Q: The target is a plasmid stabilization system protein from Methanoregulaceae.

Target sequence: MYQIRLSRRAEKDLAAIPREHRIHIEQRLEEFAAHPEARHDVVKVRDSPKVAPRYRMRIGEYRATFFIFRDILLIEIITIGKKKNFDY

Starting nanobody, numbered sequentially: QVQLQESGGGLVQPGGSLRLSCAASGFTFGNFLMYWVRQAPEKGLEWVSTIPGRSDKTYYKDSVKGRFTVSRDNAKNTLYLQMNSLKPEDAAQYYCAKAGLQTSDSRGSRDSRGQGTQVTVSS

Predicted structure:
């Protein structure tokens, strides 16, 4: 089971999101960390370095970008935002 | 403060059944993923089952699939584990746990765990 850590940026992103959506996002991230083998809407970001691949999960209208540190079983959430704001 | 209290353990024969309960307080229960882990003597913690707060999905360790059923009653702040067809290998201290996210200012796990309830299976 992976641990999930919010970066300082991700904390700020999440705090700006309405409460009901925040709860949903948090539960989906916790579900992914607990069961990464299950089906999730996660893709590898193509432009990420091979030694530090970046991943993105779709959660309704929101996207979460994160790193996976497999050696220490840690997922670090970097950003959370809507698709439109996220591409900006 | 988060409090989790397990109950419903006991002694059963192989093939018997038990229903574990976990009473939760100090947080909004329905907002959190909950899970069961167990620990046999001289062994590490072993994950058993998971139930998200707002998902109809449930997850099970392969060796308990079809025998155990995790459920929750968010109105009663209670997590359950129905254990059927119990085997000697299921004997352990069972704990309920609450998932949590780490912040940038915290280090280590933010998960919370209760005191546990003992399940003993003997012929």
């Amino acid at each position: 089971m992976y641990q999930i850590r919010l970066s300082r940026r991700a904390e700020k992103d999440l705090a700006a999101i309405p409460r009901e959506h925040r709860i949903h996002i948090e539960q989906r991230l916790e579900e992914f960390a607990a069961h990464p083998e299950a089906r999730h809407d996660v893709v590898k970001v193509r432009d990420s370095p091979k030694v530090a691949p970046r991943y993105r999960m779709r959660i309704g209208e929101y996207r979460a970008t994160f790193f996976i540190f497999r050696d220490i079983l840690l997922i670090e959430i970097i950003t959370i935002g809507k698709k439109k704001n996220f591409d900006y | 403060q988060v409090q989790l209290q397990e109950s419903g353990g006991g002694l059963v024969q192989p093939g018997g059944s038990l229903r574990l309960s976990c009473a939760a307080s100090g947080f909004t229960f329905g907002n959190f993923l909950m899970y069961w882990v167990r620990q046999a003597p001289e062994k590490g913690l072993e994950w058993v089952s998971t139930i998200p707060g707002r998902s109809d999905k449930t997850y099970y360790k392969d060796s308990v699939k079809g025998r155990f059923t995790v459920s929750r009653d968010n109105a009663k702040n209670t997590l359950y584990l129905q254990m059927n067809s119990l085997k000697p290998e299921d004997a352990a201290q069972y704990y309920c746990a609450k998932a949590g996210l780490q912040t940038s200012d915290s280090r280590g796990s933010r998960d919370s765990r209760g005191q546990g309830t003992q399940v003993t299976v003997s012929s």

A: All structures and binding effects here are computed estimates that await experimental confirmation.

Q: Binder F32, in CDR1, only grazes target Q27. Is F32H likely to reinforce the interaction?

A: Yes, it is predicted to. H32 hydrogen-bonds to target E30, plausibly because histidine offers a polar ring where phenylalanine cannot. Binder L33 gains a backbone hydrogen bond to E30 and contact with target A34, while binder L101 leaves E30. This becomes the working design.

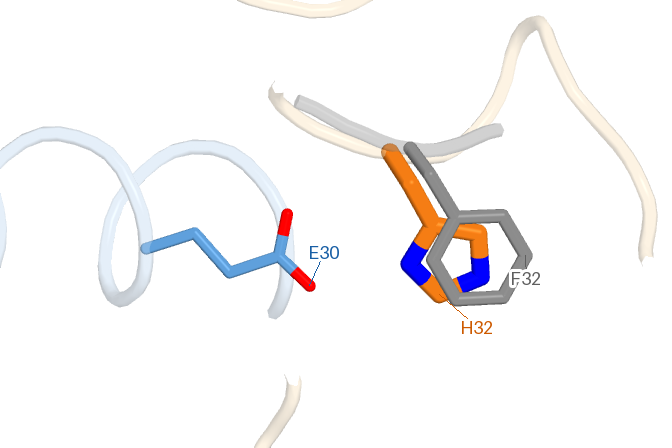
F32H beside target E30, with the old side chain gray, the new one orange and the target blue. These views use one predicted model apiece and draw its polar contacts as dashes; the text follows the consensus of the predictions, so the two can differ.

Q: Binder G30 bonds through its backbone to target Q27, G100 brushes target I4 and E30, and S104 hydrogen-bonds to target L6 and E11 while touching R8. Does G30Y/G100L/S104D improve recognition?

A: No, predicted recognition worsens greatly, and no reliable pose emerges. Aspartate may repel target E11, or the glycine sites may lack room, but the effects cannot be separated.

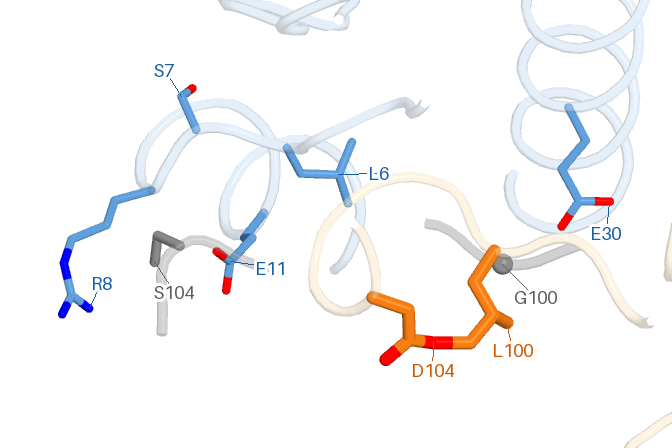
S104D and G100L overlaid on the earlier pose, near target L6, R8, E11 and E30.

Q: Binder Y59 hydrogen-bonds to target E31 and lies against H35 and A38. Binder T103 touches target E11, and R107 has no lasting partner. How does Y59H/T103E/R107K affect the favourability of binding?

A: It drops steeply in the prediction, leaving the placement uncertain. Shortening the ring at 59 and putting an acid beside target E11 are both possible causes.

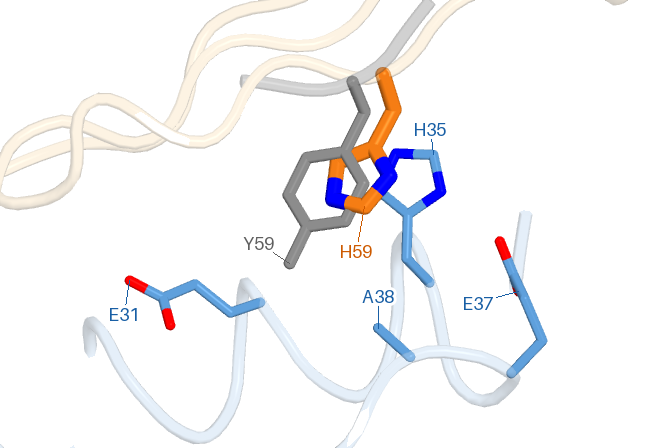
Y59H among target E31, H35, E37 and A38.

Q: Binder Y35, in CDR1, rests on target M1. What happens to predicted affinity with Y35F?

A: It falls sharply. F35 meets target A34 instead, and hydrogen bonds disappear between binder H32 and target E30 and between binder S104 and target L6. Only a hydroxyl is removed, so that group may help seat the surrounding interface.

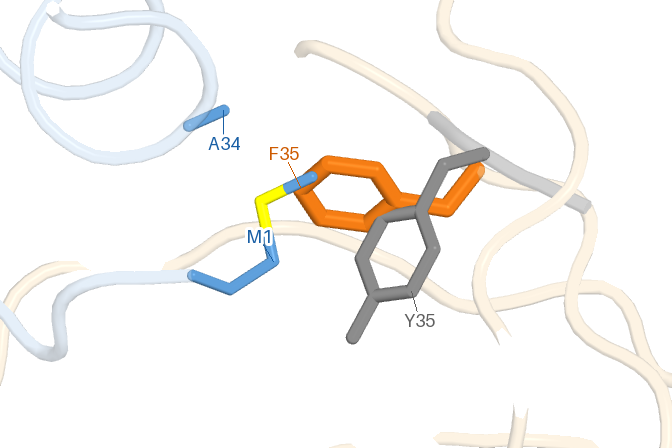
Y35F with target M1 and A34.

Q: Binder N31 touches target I23 and bonds through its backbone to Q27. With binder Y35 on target M1 and G100 skimming target I4 and E30, is N31L/Y35F/G100L likely to strengthen the interaction?

A: No, it is expected to be badly undermined, with no dependable pose. Y35F is damaging alone and could suffice, so the other swaps remain hard to judge.

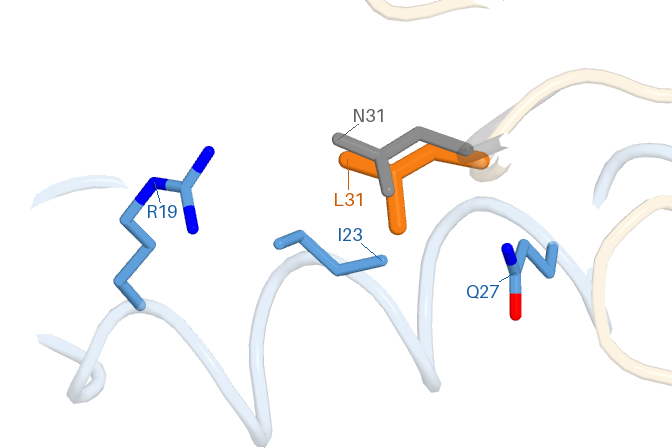
N31L overlaid on the earlier pose, near target R19, I23 and Q27.

Q: Binder L33, in CDR1, nestles against target E30, E31 and A34, with a backbone bond to E30. Does L33F confer better recognition?

A: No, modelled recognition is far worse, and the binder cannot be placed with confidence. A rigid, flat ring may fit poorly where leucine sits against the helix.

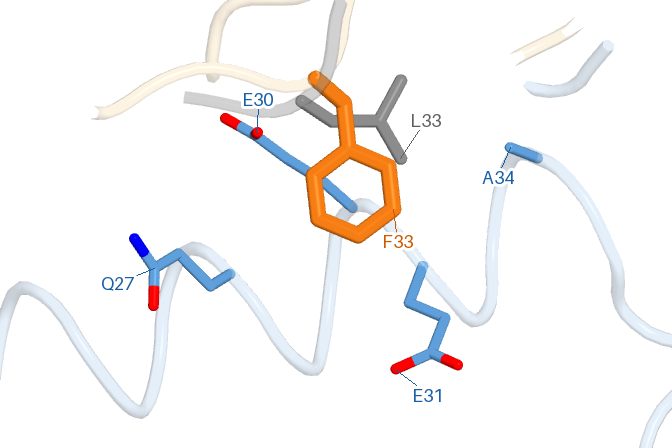
L33F beside target Q27, E30, E31 and A34.

Q: L33I/Y35F/Y59R changes that same leucine, the tyrosine on target M1 and the tyrosine spanning target E31, H35 and A38. How does the favourability of binding respond?

A: It is computed to go far down, without a trustworthy pose. Y35F is again present, so neither isoleucine nor arginine can be blamed individually.

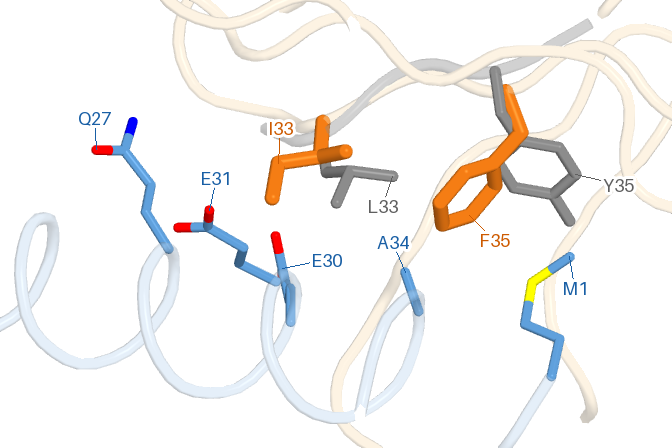
L33I and Y35F with target M1, Q27, E30, E31 and A34.

Q: Describe the change in predicted affinity when L33M alone replaces the leucine facing target E30, E31 and A34.

A: Predicted affinity falls, though less than with phenylalanine. M33 keeps those neighbours, but both its backbone and binder H32 lose their hydrogen bonds to target E30. Leucine's shape may hold CDR1 in a better bonding position.

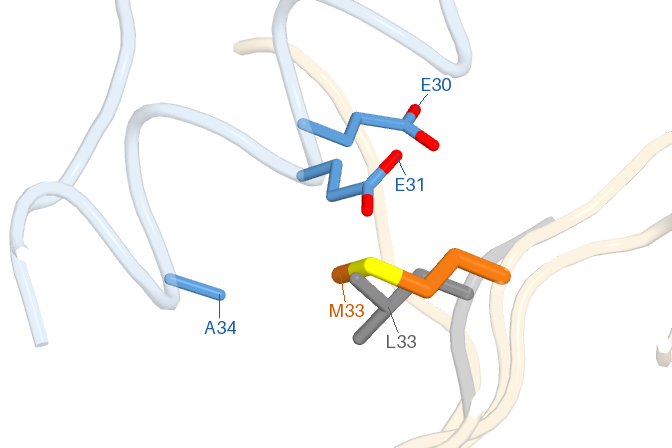
L33M against target E30, E31 and A34.

Q: Binder A99, in CDR3, touches target E30. Is A99L likely to reinforce the interaction?

A: Yes, the prediction is a stronger interaction. L99 keeps target E30 and also reaches M1, suggesting that the larger hydrophobic side chain fills spare space. Although binder S104 loses its backbone bond to target L6, A99L joins F32H in the working design.

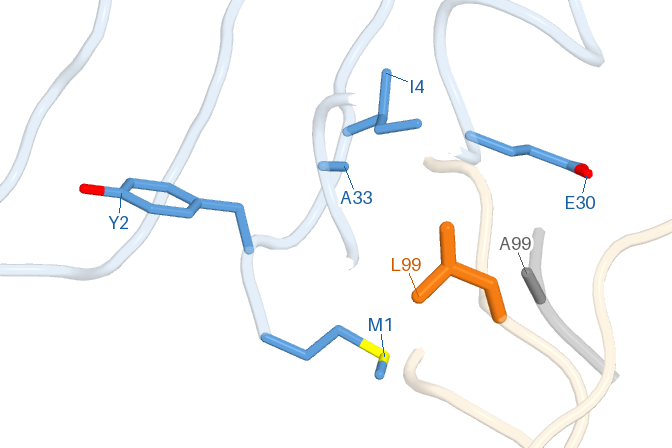
A99L among target M1, Y2, I4, E30 and A33.

Q: Binder T103, also in CDR3, lies against target E11. Does T103V improve recognition?

A: No, predicted recognition worsens. V103 still touches E11, so the contacts do not explain it. Valine has a similar shape but no hydroxyl, which may matter beside a charged residue.

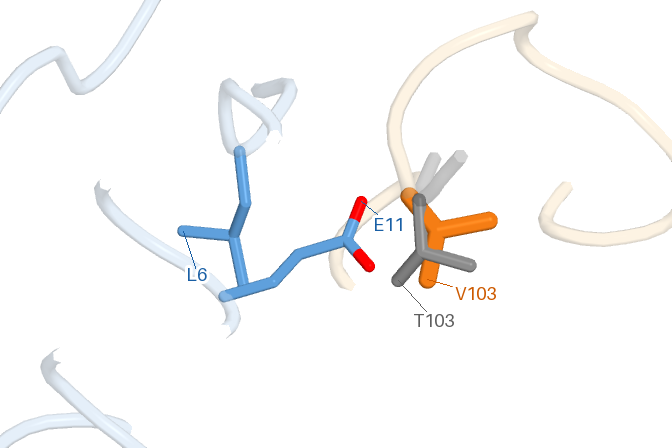
T103V near target L6 and E11.

Q: Binder P52 grazes target E31, L101 sits on target I4 and L6, and R110 brushes target Q3. How is the thermodynamic favourability of binding affected by P52V/L101I/R110S?

A: It is predicted to go up. V52 settles against target E31, I101 covers target I4, L6, E26 and E30, and S110 stays peripheral. Binder L99 trades target M1 for A34. Closer packing probably helps, though this design isolates no single swap. All three enter the working design.

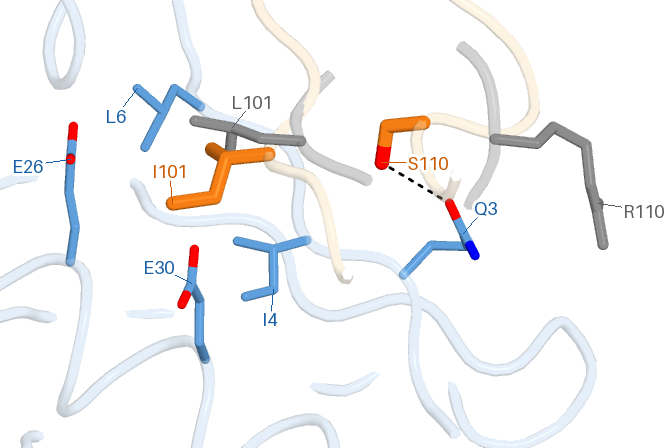
L101I and R110S with target Q3, I4, L6, E26 and E30.

Q: Binder H32 hydrogen-bonds to target E30, while K57 forms a salt bridge and Y59 a hydrogen bond with target E31. What does H32K/K57Y/Y59T do to predicted affinity?

A: It plunges, and no convincing pose remains. Replacing several partners of these neighbouring glutamates at once probably loosens the hold on the helix.

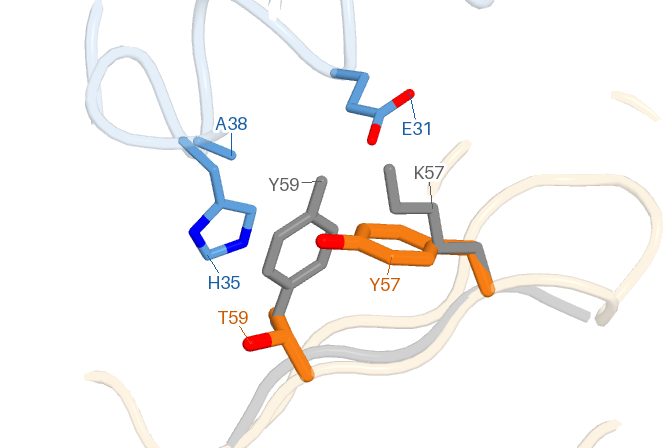
Y59T and K57Y overlaid on the earlier pose, near target E31, H35 and A38.

Q: Binder L33 now contacts target E30 and A34, V52 meets target E31, and S110 skims target Q3 and I4. Is L33W/V52G/S110R likely to reinforce binding?

A: No, binding is expected to weaken. W33 lies along target Q27, E30 and E31 and hydrogen-bonds to Q27's backbone, but G52 and R110 make no lasting contact. Binder Y59 also stops packing against target E31, and binder L99 leaves target A34. These losses may outweigh what tryptophan adds.

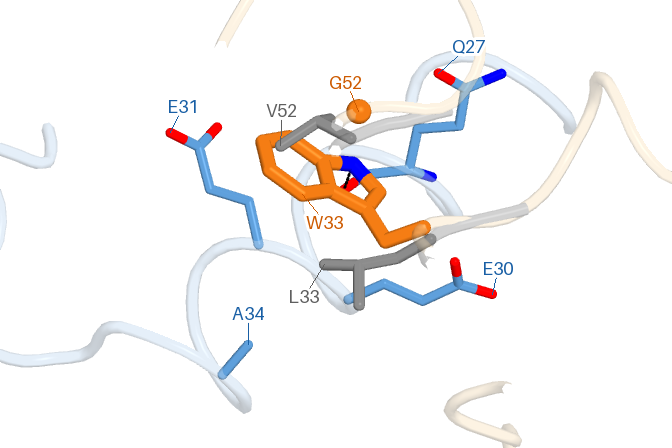
L33W and V52G beside target Q27, E30, E31 and A34.

Q: Does S110R alone, replacing the serine that skims target Q3 and I4, improve recognition?

A: No, predicted recognition is essentially unaffected, and R110 only brushes target Q3. The gain from P52V/L101I/R110S therefore probably comes from V52, I101 or both. The working design keeps serine.

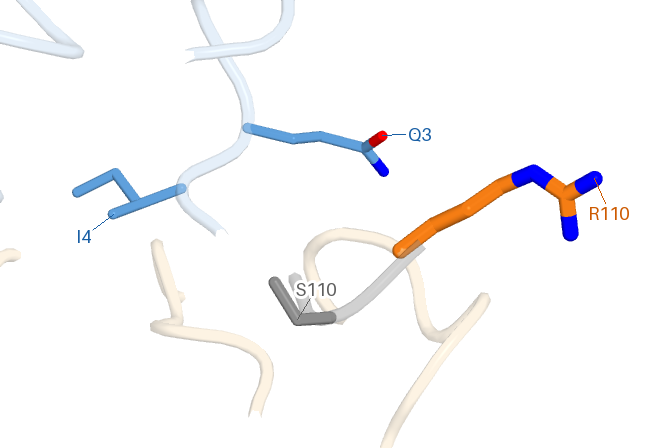
S110R near target Q3 and I4.

Q: Binder N31 rests against target I23. How does N31Y affect the favourability of binding?

A: It is computed to stay about the same. Y31 keeps target I23 and adds a hydrogen bond to R19 and a backbone bond to Q27. Such bonds may merely replace ones made with water. N31 stays.

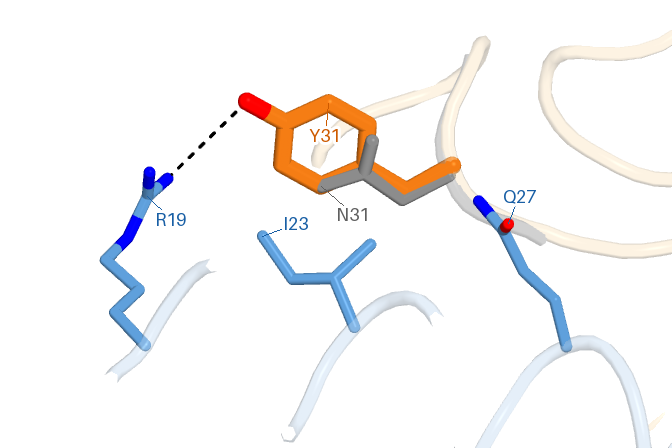
N31Y with target R19, I23 and Q27.

Q: Binder N31 touches target I23, I101 spans target I4, L6, E26 and E30, and S104 hydrogen-bonds to target E11. Describe the change in predicted affinity from N31I/I101L/S104D.

A: It falls a long way. I31 retains target I23, but L101 loses target L6 and E30, and D104 gives up target E11 and only grazes R5. Both designs containing S104D fare badly, consistent with repulsion between acids, though neither isolates it.

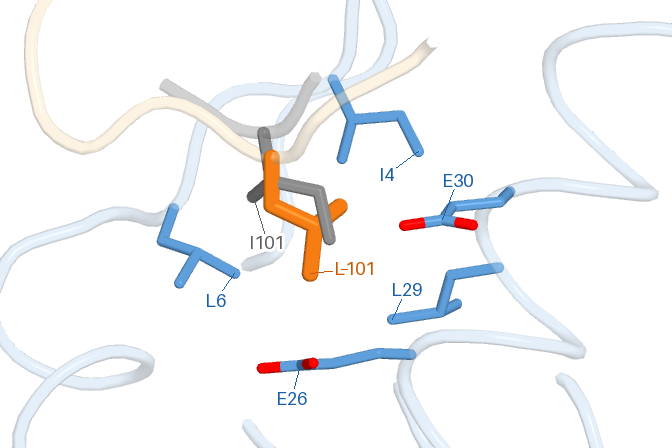
I101L among target I4, L6, E26, L29 and E30.

Q: Is the interaction likely to be reinforced by I101M, at the isoleucine bridging the target's strand at I4 and L6 and its helix at E26 and E30?

A: No, it is predicted to remain much as it is. M101 keeps target I4, L6 and E26 and exchanges E30 for L29, so the site appears to tolerate another hydrophobic shape. I101 stays.

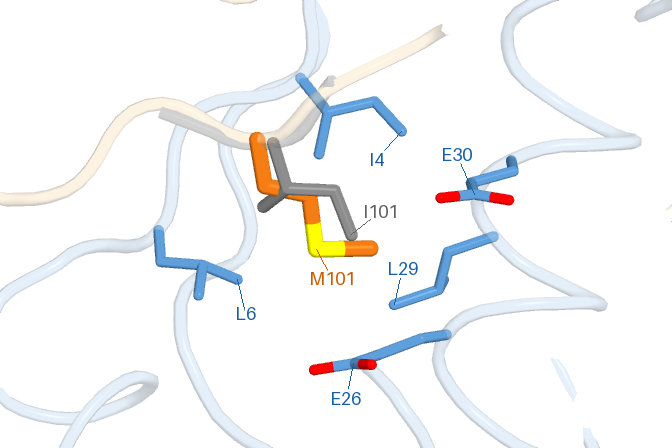
I101M among target I4, L6, E26, L29 and E30.

Q: Which design ranks best overall?

A: The one carrying F32H/P52V/A99L/L101I/R110S, which has a confidently modelled interface and far better predicted binding than the start.

Its sequence: QVQLQESGGGLVQPGGSLRLSCAASGFTFGNHLMYWVRQAPEKGLEWVSTIVGRSDKTYYKDSVKGRFTVSRDNAKNTLYLQMNSLKPEDAAQYYCAKLGIQTSDSRGSSDSRGQGTQVTVSS

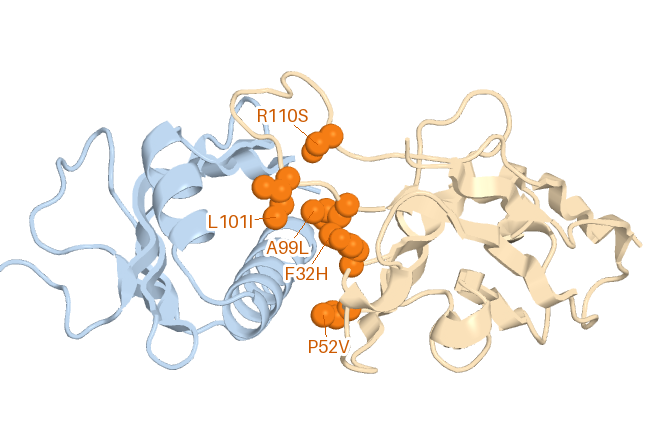
The final complex, with the target pale blue, the binder pale orange and side chains that differ from the start as orange spheres.

Q: What does this target want from a binder?

A: Around target E30 and E31, the predictions favour polar partners supported by close packing. Binder H32 bonds to the first glutamate, K57 and Y59 engage the second, and L33 and V52 pack alongside. Nearby, binder W47 and T50 meet target H35, and binder Y35 rests on target M1.

In CDR3, they favour leucine over alanine at 99, isoleucine or methionine at 101, and small hydroxyl side chains at 103 and probably 104, facing target E11. Binder Q102 pairs its backbone with target I4 and L6, though no swap tests it. Binder positions 31 and 110 appear more forgiving.

The predictions argue against removing the hydroxyl from binder Y35 or T103 and against replacing L33. Less certainly, since those swaps come in groups, they disfavour replacing binder Y59, enlarging G100 or placing acids beside target E11.